# Minibinder design review: an Asgard nucleotidyltransferase domain

The surface this binder covers is mostly helical, with exposed hydrophobic side chains among lysines and arginines, bordered by a strand and acidic loop residues. It belongs to a nucleotidyltransferase domain-containing protein from the Asgard group.

Target sequence: MDVPGLPQIRQDLEWLCDLSSIQGVLLFGSYVRGEMTLQSDIDVCVIAPDAETPKEKADLLGRIWKRINADKYDVRLFEELPLHMKMNVIREHEILFCDDVPALFEYFYFYRKLWADQAHKQSLSY

Starting 76-residue minibinder: DSDDDFFSSSDSDLFMIAARAAAAGLSDDEIFRALQAAVAAGGDDSEYSDKTLRKMFRQMKQFIRDYLLSQRLEQQ

The binder initially engages mainly through helix 4, which runs from target Asp41 and Trp65, past Leu61 and Ala58, to Pro54 and Glu80. All structures and outcomes here are computed, and none is measured in an assay. Each mutant is made from and compared with the parent, the best design so far.

## Asp11→Arg and Tyr48→Arg

Prediction places the Asp11→Arg, Tyr48→Arg mutant below the parent. In the parent's loops, Asp11 rests against target Gly62 and Tyr48 grazes target Lys66. The mutant has no reliable pose. Two arginines may be unwelcome beside this basic helix, but their effects cannot be separated.

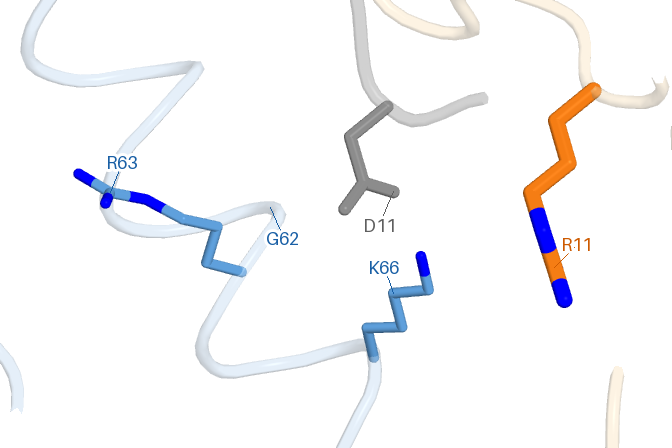
Asp11→Arg, overlaid on the parent's pose near target Gly62, Arg63 and Lys66, with the old side chain gray, the new one orange and target residues blue. These views use one predicted model apiece and draw its polar contacts as dashes; the description keeps to bonds found in a majority of the models.

## Gln59→Asp

For Gln59→Asp, the predicted effect on binding is favorable. The helix 4 glutamine lies against target Leu61 and Arg76 and hydrogen-bonds to the Val75 backbone. Aspartate keeps Leu61 and bonds to target Trp65, while binder Arg58 takes over the Val75 bond and binder Gln62 reaches the target Glu80 backbone. A negative charge plausibly suits the neighborhood of target Arg76. This mutant becomes the parent.

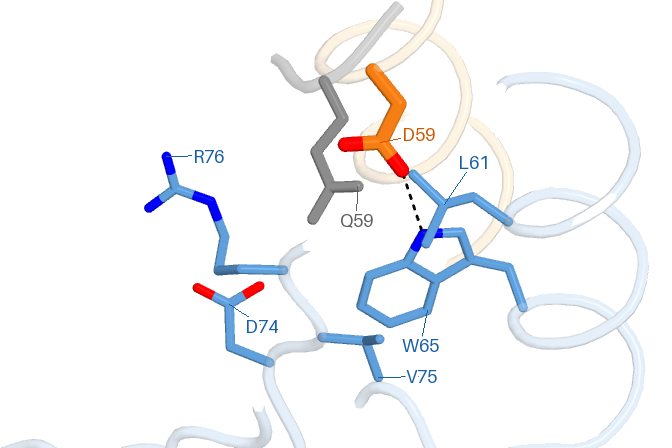
Gln59→Asp with target Leu61, Trp65, Val75 and Arg76.

## Thr52→Lys

Carrying Thr52→Lys, the binder is predicted to bind worse than the parent. On helix 4, lysine keeps threonine's contact with target Trp65, adds Ala70, and hydrogen-bonds to the Trp65 and Lys66 backbone. Binder Gln62 loses its bond to target Glu80, but the contacts do not clearly explain the decline.

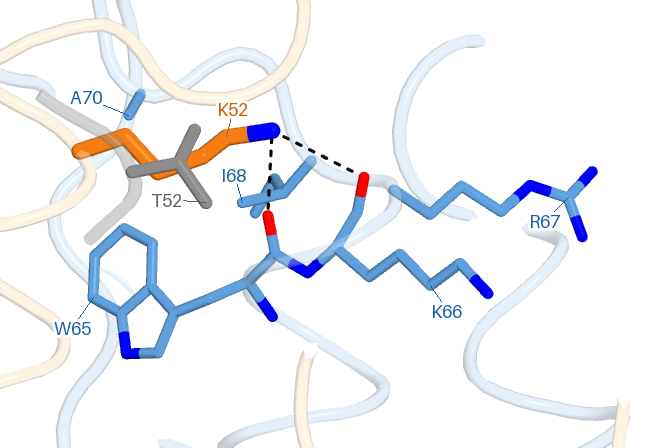
Thr52→Lys with target Trp65, Lys66 and Ala70.

## Arg58→Lys and Gln62→Glu

The modelled grip of the Arg58→Lys, Gln62→Glu mutant is far looser than the parent's. On helix 4, Arg58 forms a salt bridge with target Asp74 and bonds to the Val75 backbone, while Gln62 bonds to the target Glu80 backbone. The mutant cannot be placed with confidence. Lysine may miss arginine's spread of hydrogen bond donors, or glutamate may repel Glu80.

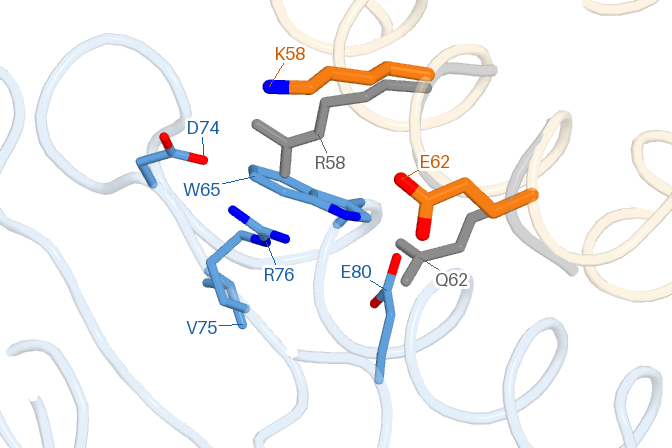
Arg58→Lys and Gln62→Glu with target Asp74, Val75, Arg76 and Glu80.

## Phe63→Tyr and Asp66→Thr

In silico, Phe63→Tyr with Asp66→Thr should lower affinity. The parent's Phe63, on helix 4, nestles among target Pro54, Lys57, Ala58, Leu61 and Glu80, and its Asp66 also touches Pro54. No dependable pose emerges for the mutant. Burying a hydroxyl could be costly, though either mutation may be responsible.

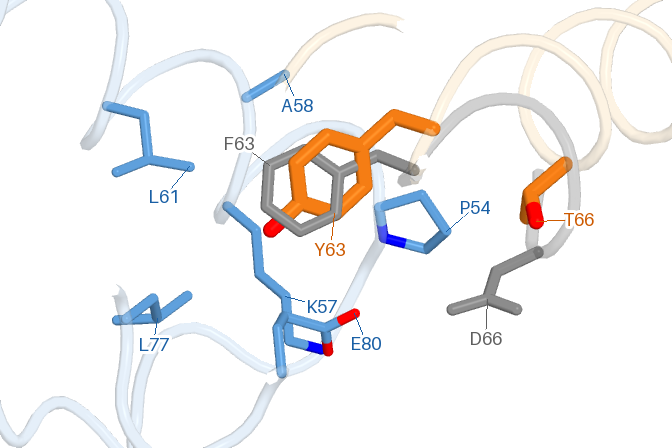
Phe63→Tyr and Asp66→Thr with target Pro54, Ala58, Leu61 and Glu80.

## Asp59→Thr

Computation ranks Asp59→Thr below the parent. Aspartate touches target Leu61 and hydrogen-bonds to Trp65, whereas threonine only brushes Trp65 and the strand. The bonds from binder Arg58 and Gln62 to the target backbone also disappear, suggesting that aspartate helps seat its neighbors.

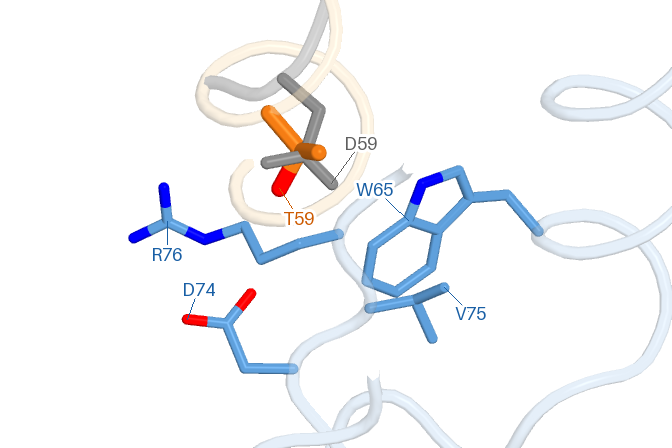
Asp59→Thr with target Trp65, Asp74, Val75 and Arg76, the parent overlaid on the mutant's pose.

## Phe63→Asp

The computed verdict on Phe63→Asp is strongly unfavorable. The ring that fills the site between target Pro54 and Leu61 is gone, and no trustworthy pose remains. A carboxylate probably suits neither that nonpolar surface nor the adjacent target Glu80.

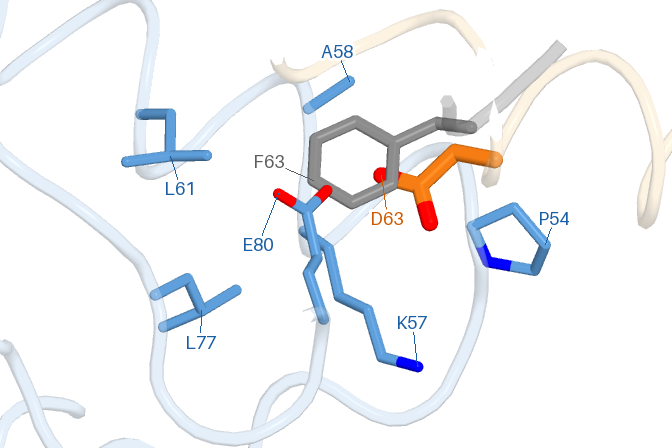
Phe63→Asp with target Pro54, Ala58, Leu61 and Glu80.

## Asp13→Gly and Gln62→Pro

With Asp13→Gly and Gln62→Pro, the binder is expected to bind less well than the parent. The mutations remove a loop salt bridge to target Lys55 and the side chain that bonds to target Glu80, and the pose becomes uncertain. Proline may also distort helix 4, but neither mutation is tested alone.

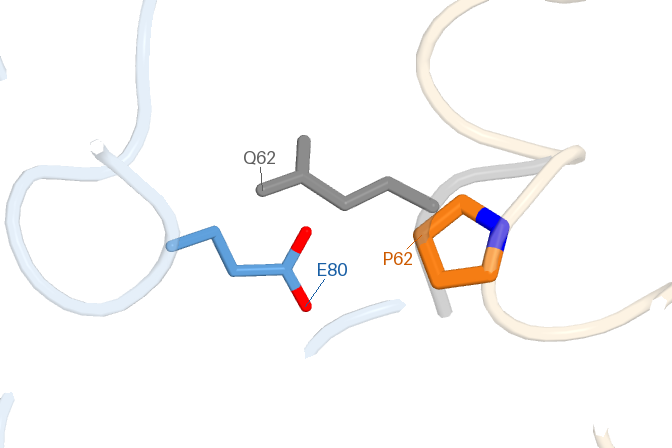
Gln62→Pro with target Glu80.

## Thr52→Lys and Phe63→Leu

The Thr52→Lys, Phe63→Leu mutant's predicted grip is tighter than the parent's. Lys52 keeps the contact with target Trp65, adds Ala70, and bonds to the backbone of Trp65 and Ile68. Binder Leu63 retains target Lys57, Ala58 and Glu80 but gives up Pro54 and Leu61.

Thr52→Lys alone falls below the same parent, so leucine makes the difference here, perhaps by fitting more easily than a rigid ring. Whether it helps without the lysine is untested. Both mutations carry forward.

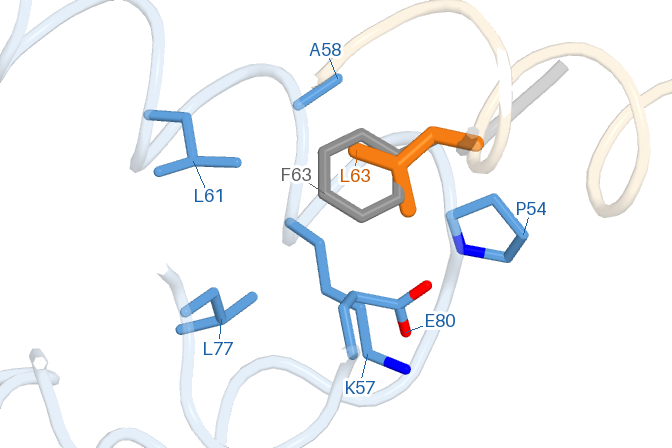
Phe63→Leu with target Lys57, Ala58, Leu61 and Glu80.

## Tyr48→Asp and Arg58→Tyr

By prediction, Tyr48→Asp with Arg58→Tyr should sharply lower affinity. In the parent, Tyr48 only skims target Lys66, while Arg58 engages target Asp74, Val75 and Arg76. The mutant has no convincing pose. Losing arginine's salt bridge is a plausible cause, though the loop mutation may contribute.

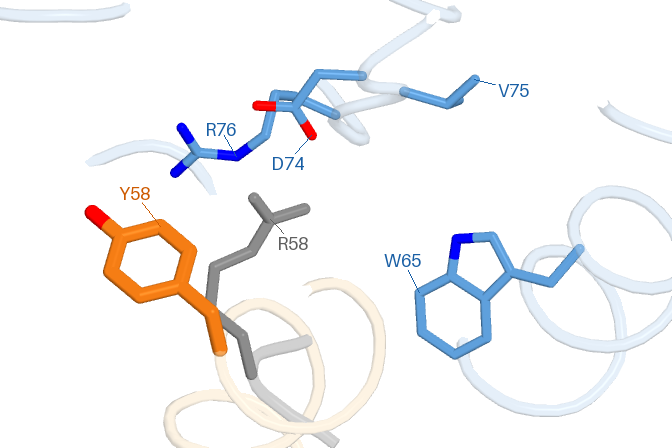
Arg58→Tyr with target Trp65, Asp74, Val75 and Arg76.

## Tyr48→Gly

Modelling puts Tyr48→Gly below the parent. The light touch on target Lys66 vanishes, as does binder Lys52's bond to the target Ile68 backbone. Glycine may loosen the loop leading into helix 4.

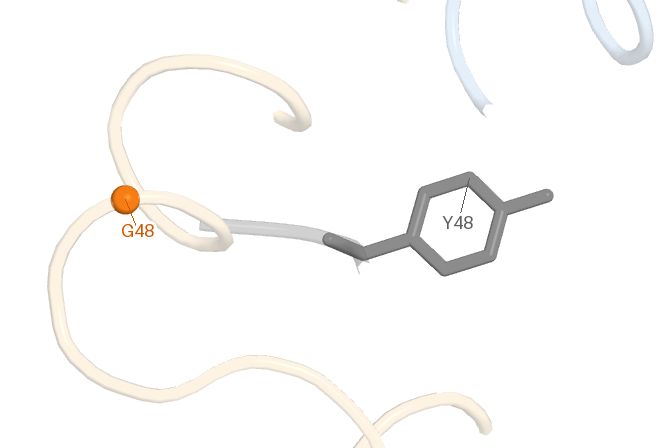
Tyr48→Gly, the parent overlaid on the mutant's pose, with no target residue near enough to draw.

## Ser12→Val

Evaluated computationally, Ser12→Val is favorable for binding. Neither residue makes a lasting target contact from this loop position, so the contacts do not explain the gain. Val12 joins the parent.

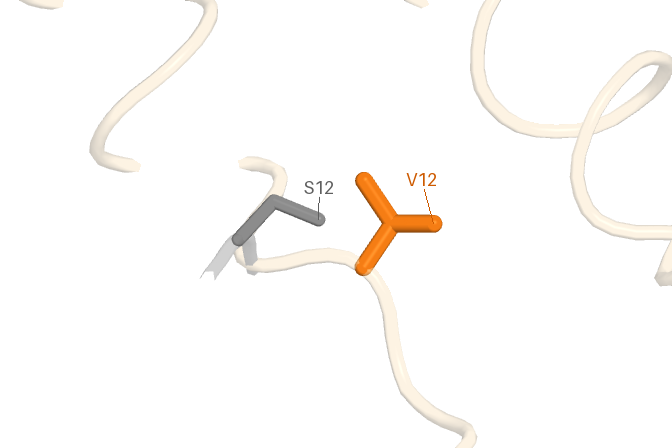
Ser12→Val, the parent overlaid on the mutant's pose, with no target residue near enough to draw.

## Leu63→Trp

Carrying Leu63→Trp, the binder is predicted to bind far worse. In this parent, leucine touches target Pro54, Lys57, Ala58 and Glu80. Tryptophan trades Pro54 for Leu61, and binder Asp13 and Met16 both lose target Lys55. The bulky indole may displace neighboring parts of the binder.

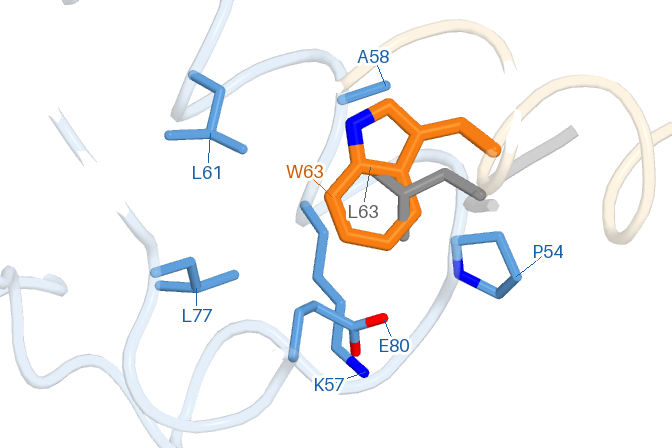
Leu63→Trp with target Pro54, Lys57, Ala58, Leu61 and Glu80.

## Asp66→Asn

The Asp66→Asn mutant's computed grip is much looser than the parent's. On helix 4, aspartate rests on target Pro54, close to the like charge of Glu80. Asparagine leaves Pro54 and hydrogen-bonds to Glu80, but salt bridges from binder Asp11 to target Lys66 and binder Asp13 to target Lys55 are lost. Relieving a local repulsion may shift the binder at a greater cost elsewhere.

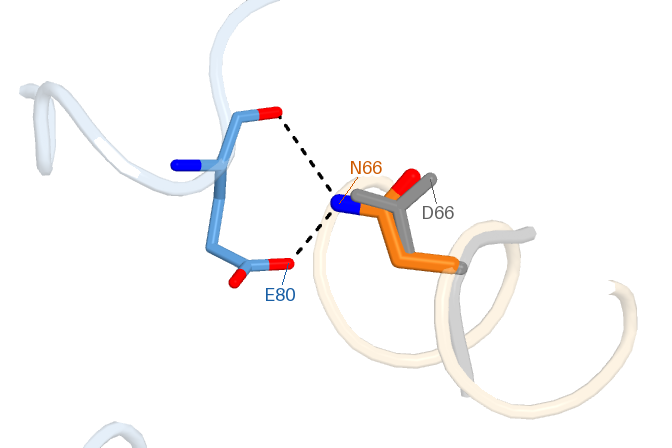
Asp66→Asn with target Glu80, the parent overlaid on the mutant's pose.

## Gly42→Ala

In silico, Gly42→Ala should leave affinity about the same. This helix 3 position has no persistent target contact with either residue, and the parent keeps glycine.

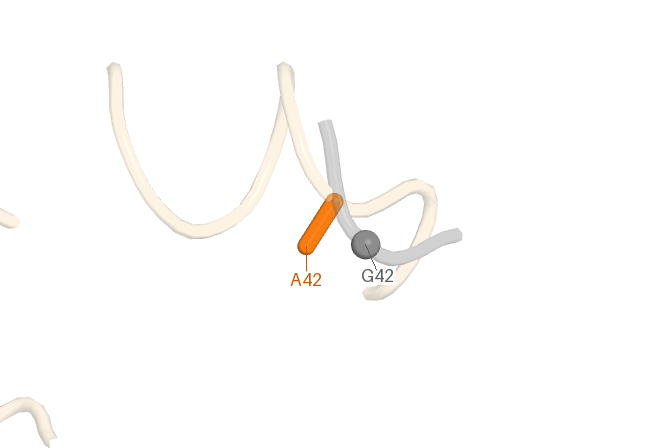
Gly42→Ala, with no target residue near enough to draw.

## Met56→Leu and Met60→Trp

Prediction places Met56→Leu with Met60→Trp above the parent. On helix 4, Met56 touches only target Trp65, whereas leucine also covers Leu61 and Gly62. Binder Met60 has no stable contact, but tryptophan lies against target Ala58 and bonds to its backbone. Binder Tyr48 also gains target Gly62 and Trp65, although binder Asp11 and Lys51 lose salt bridges. Fuller coverage of the target helix may explain the gain, which belongs to the pair. Both are kept.

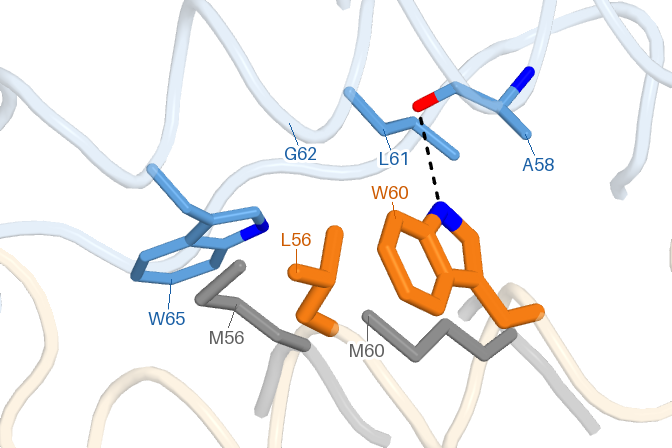
Met56→Leu and Met60→Trp with target Ala58, Leu61, Gly62 and Trp65.

## Leu63→Tyr

For Leu63→Tyr, the predicted effect on binding is unfavorable. Like tryptophan, tyrosine exchanges target Pro54 for Leu61, and here binder Lys55 loses its salt bridge to target Asp74. An aromatic ring again seems to fit less well than leucine.

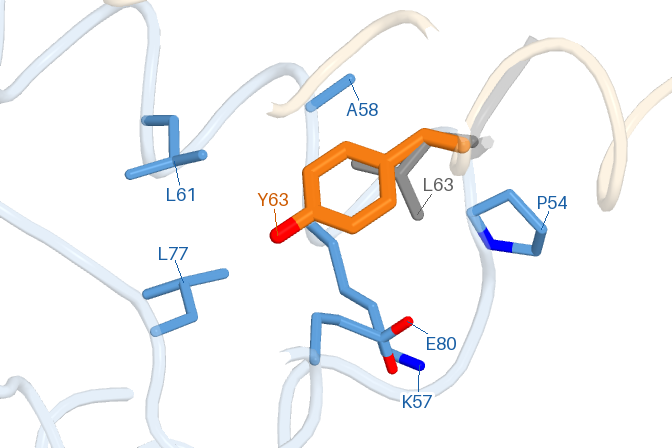
Leu63→Tyr with target Pro54, Lys57, Ala58, Leu61 and Glu80.

## The resulting design and what the target wants

The best design carries Ser12→Val, Thr52→Lys, Met56→Leu, Gln59→Asp, Met60→Trp and Phe63→Leu. It is predicted to bind far better than the start, with a confidently modelled interface.

Final sequence: DSDDDFFSSSDVDLFMIAARAAAAGLSDDEIFRALQAAVAAGGDDSEYSDKKLRKLFRDWKQLIRDYLLSQRLEQQ

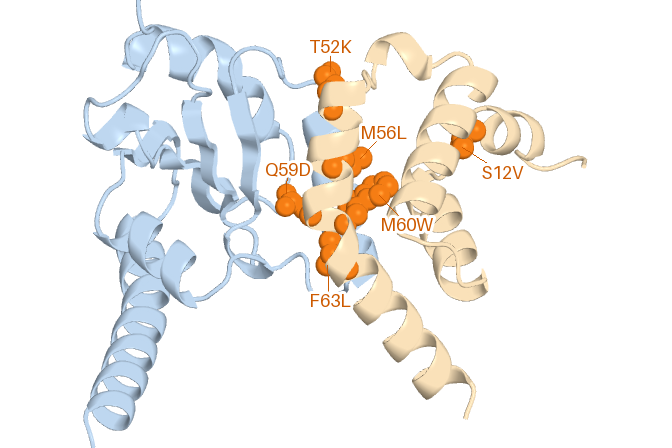
The final complex, with the target pale blue, the binder pale orange and side chains that differ from the start as orange spheres.

The predictions favor a binder helix with a hydrophobic face, here Leu56, Trp60 and Leu63, laid along the target from Pro54 to Trp65. Leu56 and Trp60 are supported only as a pair. Position 63 does best with a medium aliphatic side chain, at least alongside binder Lys52.

Beside that face, they favor complementary charges. In the final model, binder Lys51 pairs with target Asp71, binder Lys55 with target Asp41 and Asp74, and binder Arg58 with target Asp74. Binder Asp59, preferred over glutamine and threonine, now pairs with target Arg76. Outside helix 4, binder Asp13, Phe15 and Met16 gather around target Lys55, and binder Tyr48 covers target Trp65 and Lys66.

On the binder, the predictions argue against aspartate, tyrosine or tryptophan at 63, glycine at 48, and asparagine at 66 despite its added hydrogen bonds. They also favor keeping Arg58, although its replacements are tested only in double mutants.